# Fitting a nanobody to a ParB/Sulfiredoxin domain

A methionine sits at the very tip of the target chain, offering a flexible, greasy side chain to a partner. The target is a ParB/Sulfiredoxin domain-containing protein from Bacillaceae, and the binder is a 126-residue nanobody.

Target sequence: MKPEGTEKFILLDQIIVTEEFLNSKPSVDKMQQAINHVERTGYLDEPITIKRNTKILTDGYTRYLAAQKMGIDLFPIIFENKV

Starting nanobody: QVQLQESGGGLVQAGGSLRLSCAASGRTSNIIIMGWYRQAPGKEREFVATINIDGGTIYADSVKGRFTISRDNAKNTVYLQMNSLKPEDTAVYYCAAMELLPVDGNDVRYTIRDYWGQGTQVTVSS

Modelled complex:
């Protein structure tokens, strides 16, 4: 019921998206792959990556958009480790 | 532990309707997603529908517009309203639930567990 490696679930309204991501154009092919996976399984193919303290999305924007289009508002996440 | 009990399966003519129920019992306060999967003879288990704690729903493409998932939070019960049933909907329908638990009262790490019911048979005759 979840992608492998998921550490937690958080709500859509807790995820912060940067202006850089908002202004980007995600790959149409990657979007369609994620949408198809959700239609077959009920969940994303991979978790999205966020910063633990700020909830800023750092990876998986295409999956984030595909999930929203499919009606997902409870997101599987992994936390980005600090360096 | 979480226990799931399905009910409402049976035999129905094509074009008919059924309503499945799944009651969750035990440690239910940390269930974040409940839903339905199905398995036809000789096929792999496939996704049907889910509903999360925020009320968000997801449907398999094959059931969109015909099936509706809903939840009664007071009863820890989810329902699958199945309308316009087709012979292709014939399967054992399994209730599933996902639990999200903090490790040892620690809000830094979580355990995620899936629970499955025993299944209920739905048969749609031509």

Every structure and binding verdict here comes from computation, not measurement. Numbering is sequential along each chain rather than by an antibody scheme. Each variant is built from and compared with the best design so far, called the parent sequence.

## The nanobody's CDR loops

How does a variant with D to N at positions 54 and 114 fare against the parent sequence?

Result: It is predicted to fare about equally, and is not kept. Neither aspartate has a steady contact. In a shifted pose, N54 in CDR2 grazes target L11 and D73, while N114 in CDR3 rests on target M1.

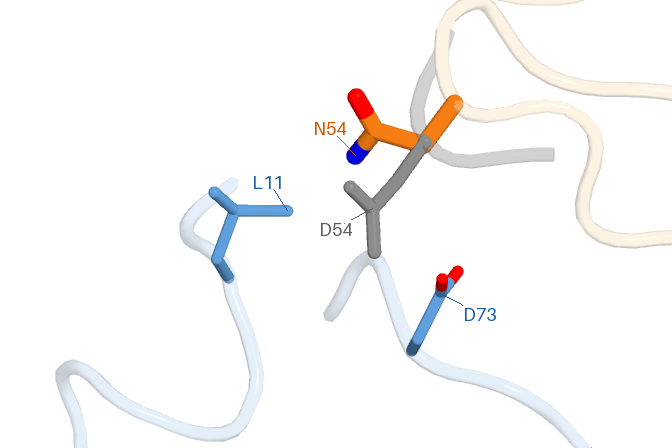
D to N at position 54 near target L11 and D73, with the old side chain gray, the new one orange and target residues blue. These views use one predicted model apiece and draw its polar contacts as dashes; the text counts only contacts that most of the models share.

Would L to I at position 100 and D to V at position 114 beat the parent sequence?

Result: Probably not; the prediction falls far short. Neither original CDR3 residue touches the target steadily, and the variant cannot be placed reliably, so contacts do not explain the loss.

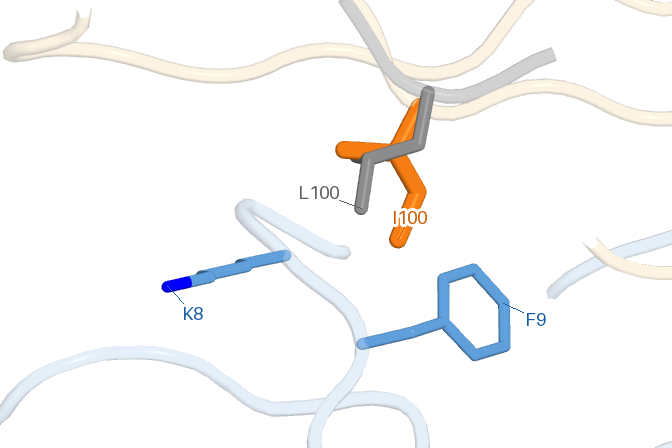
L to I at position 100, overlaid on the parent pose near target K8 and F9.

With I to P at position 33 and N to R at position 52, would binding suffer?

Result: Yes, predicted binding suffers badly. These CDR1 and CDR2 positions have no steady contacts beforehand, and no convincing pose emerges afterward. Proline may distort CDR1, but its effect cannot be separated from the arginine's.

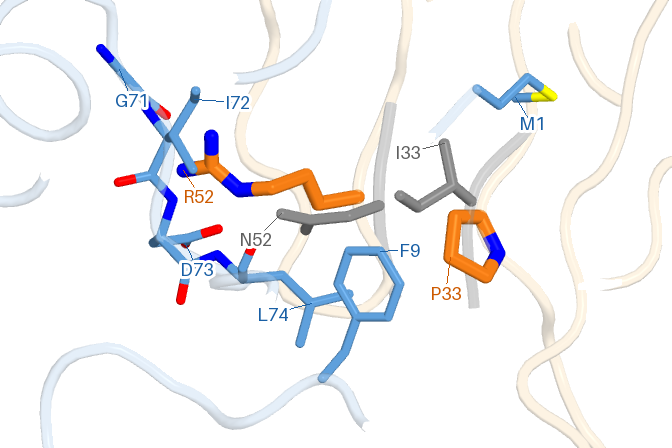
I to P at position 33 and N to R at position 52, overlaid on the parent pose near target G71 through L74.

Does the nanobody hold on as well with G to S at position 56 and V to T at position 108?

Result: No, its modelled hold is far weaker. Both edits add a hydroxyl, in CDR2 and CDR3, where there is no steady contact. The resulting pose is too uncertain to reveal a cause.

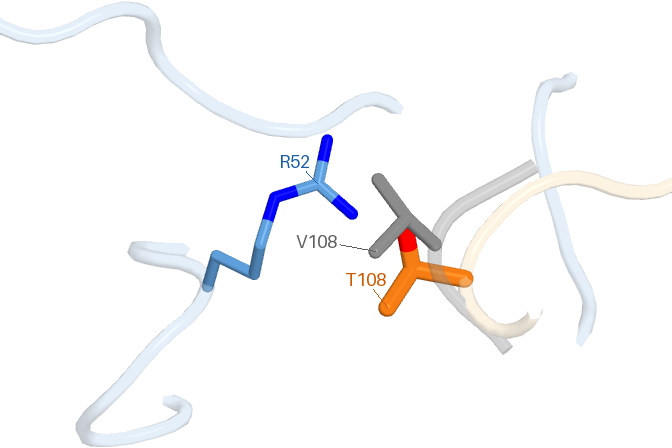
V to T at position 108, overlaid on the parent pose near target R52.

Is a variant with I to H at position 32 and D to G at position 54 at least as good as the parent sequence?

Result: Yes, it is predicted to be far better, and becomes the parent sequence. The nanobody adopts a different pose. Where I32 in CDR1 has no steady partner, H32 hydrogen-bonds to target D73 and lies against both D73 and L74. Position 54 stays out of steady contact, though removing its charge near target D73 may also help.

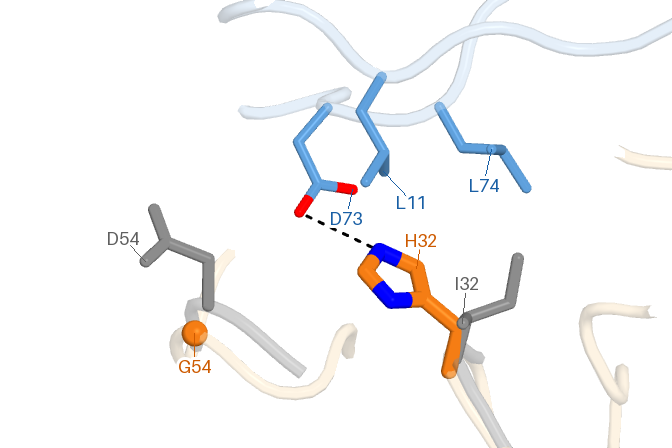
I to H at position 32 and D to G at position 54 near target L11, D73 and L74, with the old binder overlaid on the variant's pose.

## CDR3 and the target's strands

True or false: V to D at position 108 with Y to F at position 110 would outperform the parent sequence?

Result: False, they tie in the prediction, and the parent sequence stays. D108 keeps valine's contact with target Q14 and adds a salt bridge to target K55. F110, like tyrosine, touches target F9 and L11 and forms a backbone hydrogen bond with F9, suggesting the hydroxyl is dispensable. Binder D114 loses its hydrogen bond to target M1.

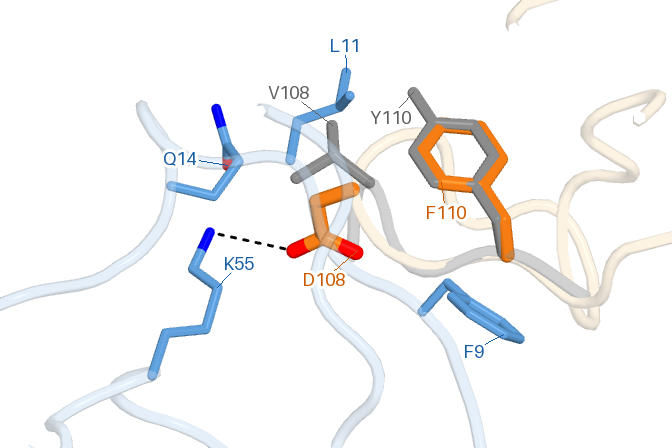
V to D at position 108 and Y to F at position 110, with target F9, L11, Q14 and K55.

How do M to V at position 98 and R to E at position 109 fare?

Result: They are predicted to fare better, and both carry forward. Either residue at 98 only brushes target M1 and L74. R109 hydrogen-bonds to the backbone of target R52 and touches target I77 and F79. E109 keeps the F79 contact and forms salt bridges with target R52 and K55, so an acid plausibly suits this positive patch.

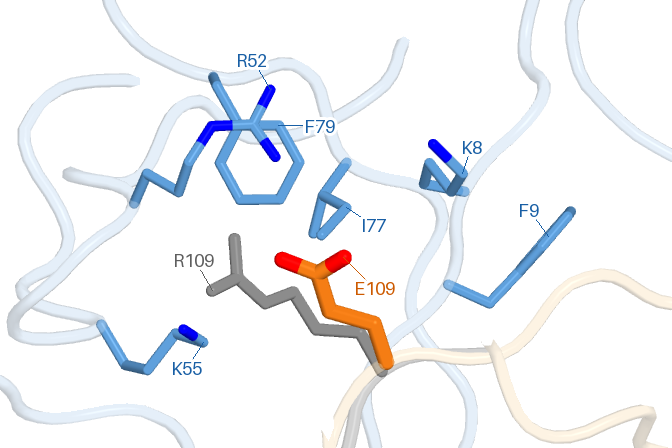
R to E at position 109, with target R52, K55, I77 and F79.

## The target's D73 loop and N-terminus

Would N to Y at position 52 and G to Y at position 56 beat the parent sequence?

Result: Probably not; they are computed to be even, so neither edit stays. Binder N52 hydrogen-bonds to target D73 and the G71 backbone. Y52 instead leans on target I72, while Y56 presses on target G71, which glycine only skims. The new packing may offset the lost bonds.

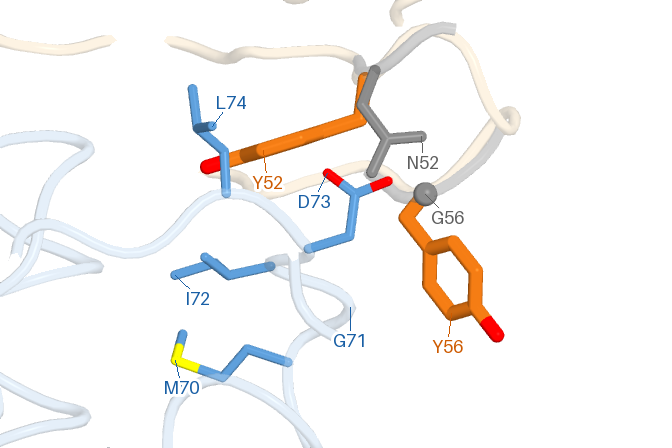
N to Y at position 52 and G to Y at position 56, with target M70 through L74.

Would binding suffer with Y to L at position 59 and A to M at position 96?

Result: No, it is expected to hold steady, and the parent sequence stands. Position 59 in CDR2 still just grazes target E39, and M96 at the base of CDR3 meets target M1 as alanine does.

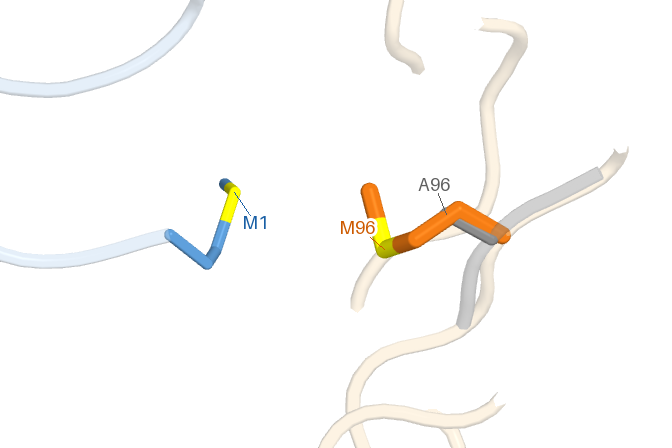
A to M at position 96, with target M1.

Does the nanobody hold on as well with H to Y at position 32 and M to T at position 34?

Result: Yes, just as well in the model, though neither edit is kept. Y32 preserves histidine's hydrogen bond to target D73 and lies against target L11 and L74, suggesting either polar ring serves. Position 34 has no steady contact in either form.

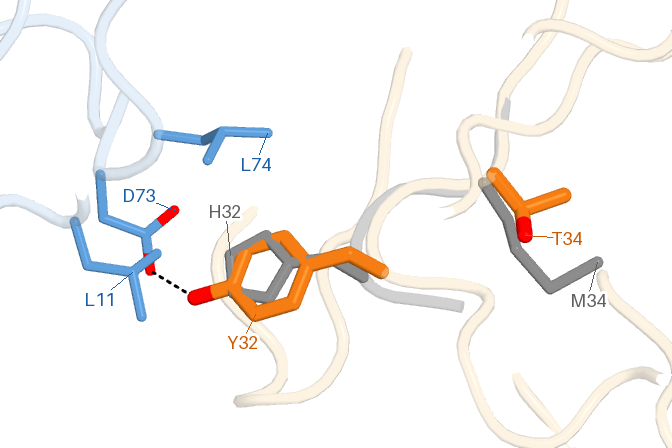
H to Y at position 32 and M to T at position 34, with target L11, D73 and L74.

Do N to R at position 52 and D to E at position 107 clear the bar set by the parent sequence?

Result: Yes, they are predicted to surpass it, and both carry forward. Binder R52 gives up asparagine's hydrogen bonds but still rests on target D73. Opposite charges may help, although no salt bridge appears. Neither acid at 107 engages the target steadily.

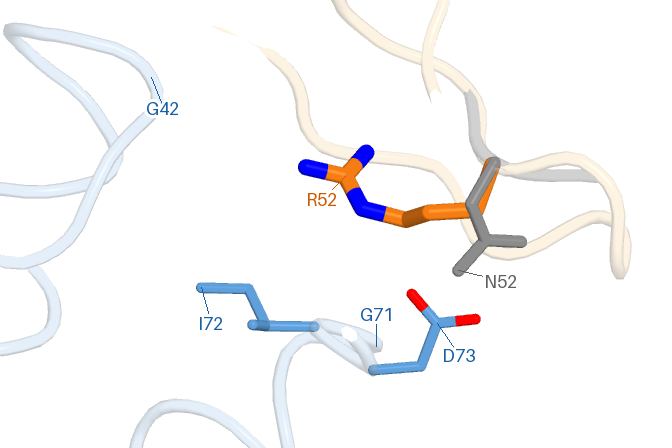
N to R at position 52, with target G42, G71, I72 and D73.

## Between the target's D73 loop and F9 strand

True or false: R to S at position 52 with I to H at position 112 would outperform the parent sequence?

Result: False, it is predicted to underperform by a wide margin. S52 trades arginine's packing on target D73 for a hydrogen bond, and H112 meets target F9 as isoleucine does. Losing the positive charge, putting a polar ring against phenylalanine, or both could be responsible.

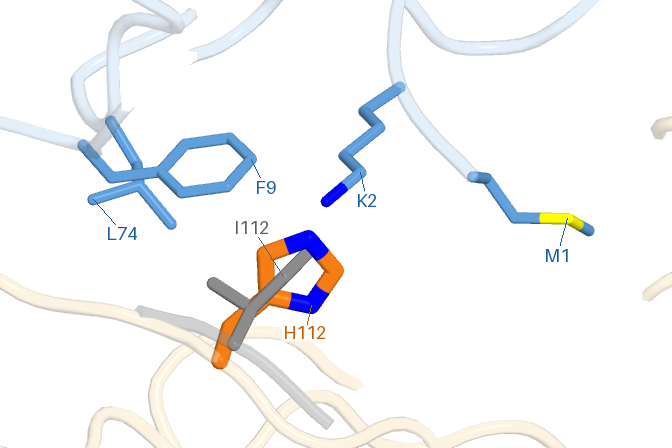
I to H at position 112, with target M1, K2, F9 and L74.

How do R to N at position 52 and V to T at position 108 fare?

Result: They fare worse in the prediction. N52 regains its hydrogen bonds to target G71 and D73, while T108 keeps the contact with target Q14 and adds target K55. Extra contacts do not explain a decline, but it fits a preference for arginine at 52 in this pose.

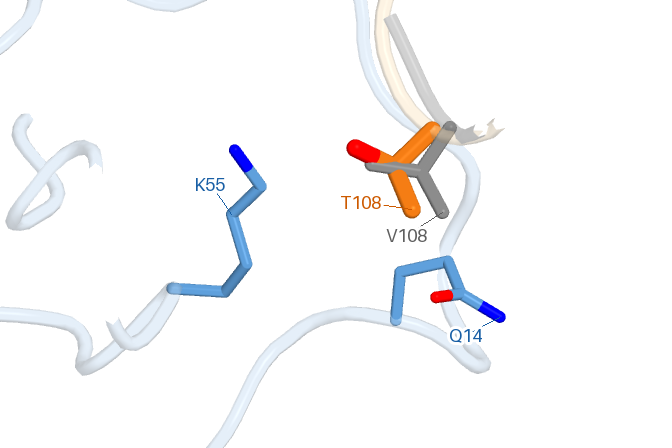
V to T at position 108, with target Q14 and K55.

Would H to K at position 32 and A to Y at position 97 beat the parent sequence?

Result: Probably not; the modelled variant falls short. K32 forms a salt bridge with target D73 but lacks histidine's packing on D73 and L74, and binder R52 loses its D73 contact too. A ring may matter more than charge here. Position 97 has no steady contact either way, though tyrosine's bulk could disturb CDR3.

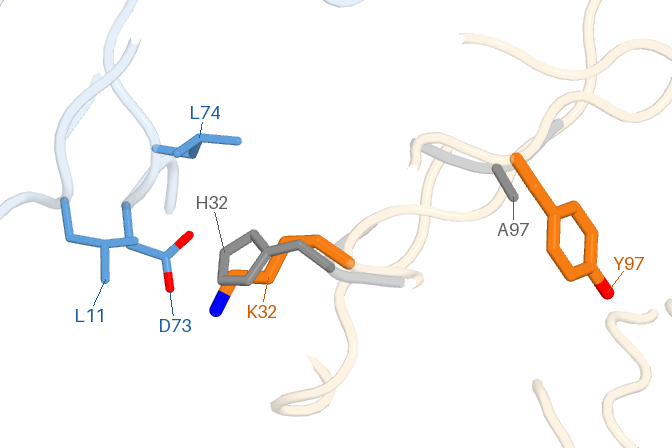
H to K at position 32 and A to Y at position 97, with target L11, D73 and L74.

Does the nanobody hold on as well with V to W at position 103 and Y to T at position 110?

Result: No, it is predicted to hold on less well. W103 loses valine's contact with target K8. T110 keeps the backbone bond to target F9 but settles against F9 instead of target L11, and binder E109 loses its salt bridge to target R52. Either edit could be at fault.

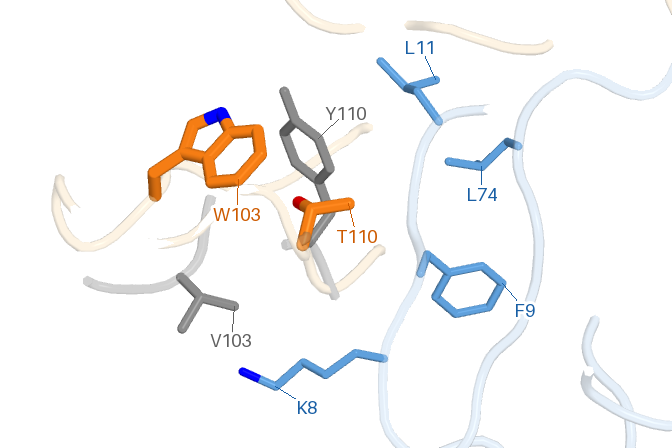
V to W at position 103 and Y to T at position 110, with target K8, F9, L11 and L74.

Do A to W at position 96 and Y to V at position 110 at least match the parent sequence?

Result: No, predicted binding falls short. W96 sits more fully against target M1 than alanine does, but binder D114 loses its hydrogen bond there. V110 keeps the backbone bond to target F9 yet, like threonine, misses target L11, suggesting short branched side chains lack the reach.

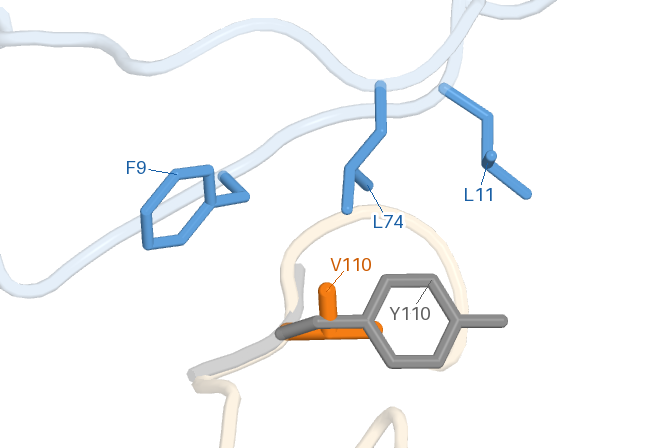
Y to V at position 110, with target F9, L11 and L74.

## The whole interface

The best design, predicted to bind far better than the start, carries the new residues H32, R52, G54, V98, E107 and E109.

Final sequence: QVQLQESGGGLVQAGGSLRLSCAASGRTSNIHIMGWYRQAPGKEREFVATIRIGGGTIYADSVKGRFTISRDNAKNTVYLQMNSLKPEDTAVYYCAAVELLPVDGNEVEYTIRDYWGQGTQVTVSS

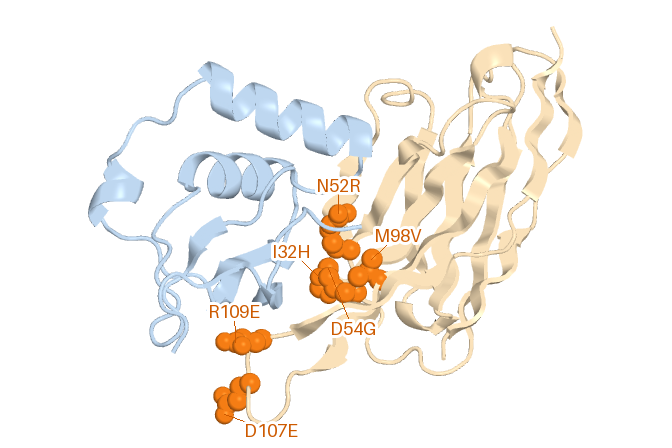
The final complex, with the target pale blue, the binder pale orange and side chains that differ from the start as orange spheres.

Because the edits come in pairs, the preferences of single positions are inferences. Around target D73, the predictions favor a hydrogen-bonding ring, histidine or tyrosine, at binder position 32, and arginine at 52. In CDR3 they favor an acid at 109 facing target R52 and K55, an aromatic residue at 110 reaching target L11, and probably a hydrophobic one at 112 against target F9. Binder Y37, V98, D114 and W116 surround target M1, while framework F47 and K64 meet the target helix at E39.

The predictions argue against lysine at 32, short branched residues at 110 and, less certainly, proline at 33, tryptophan at 103 and histidine at 112. They do not favor chasing an extra hydrogen bond or salt bridge at the expense of existing packing.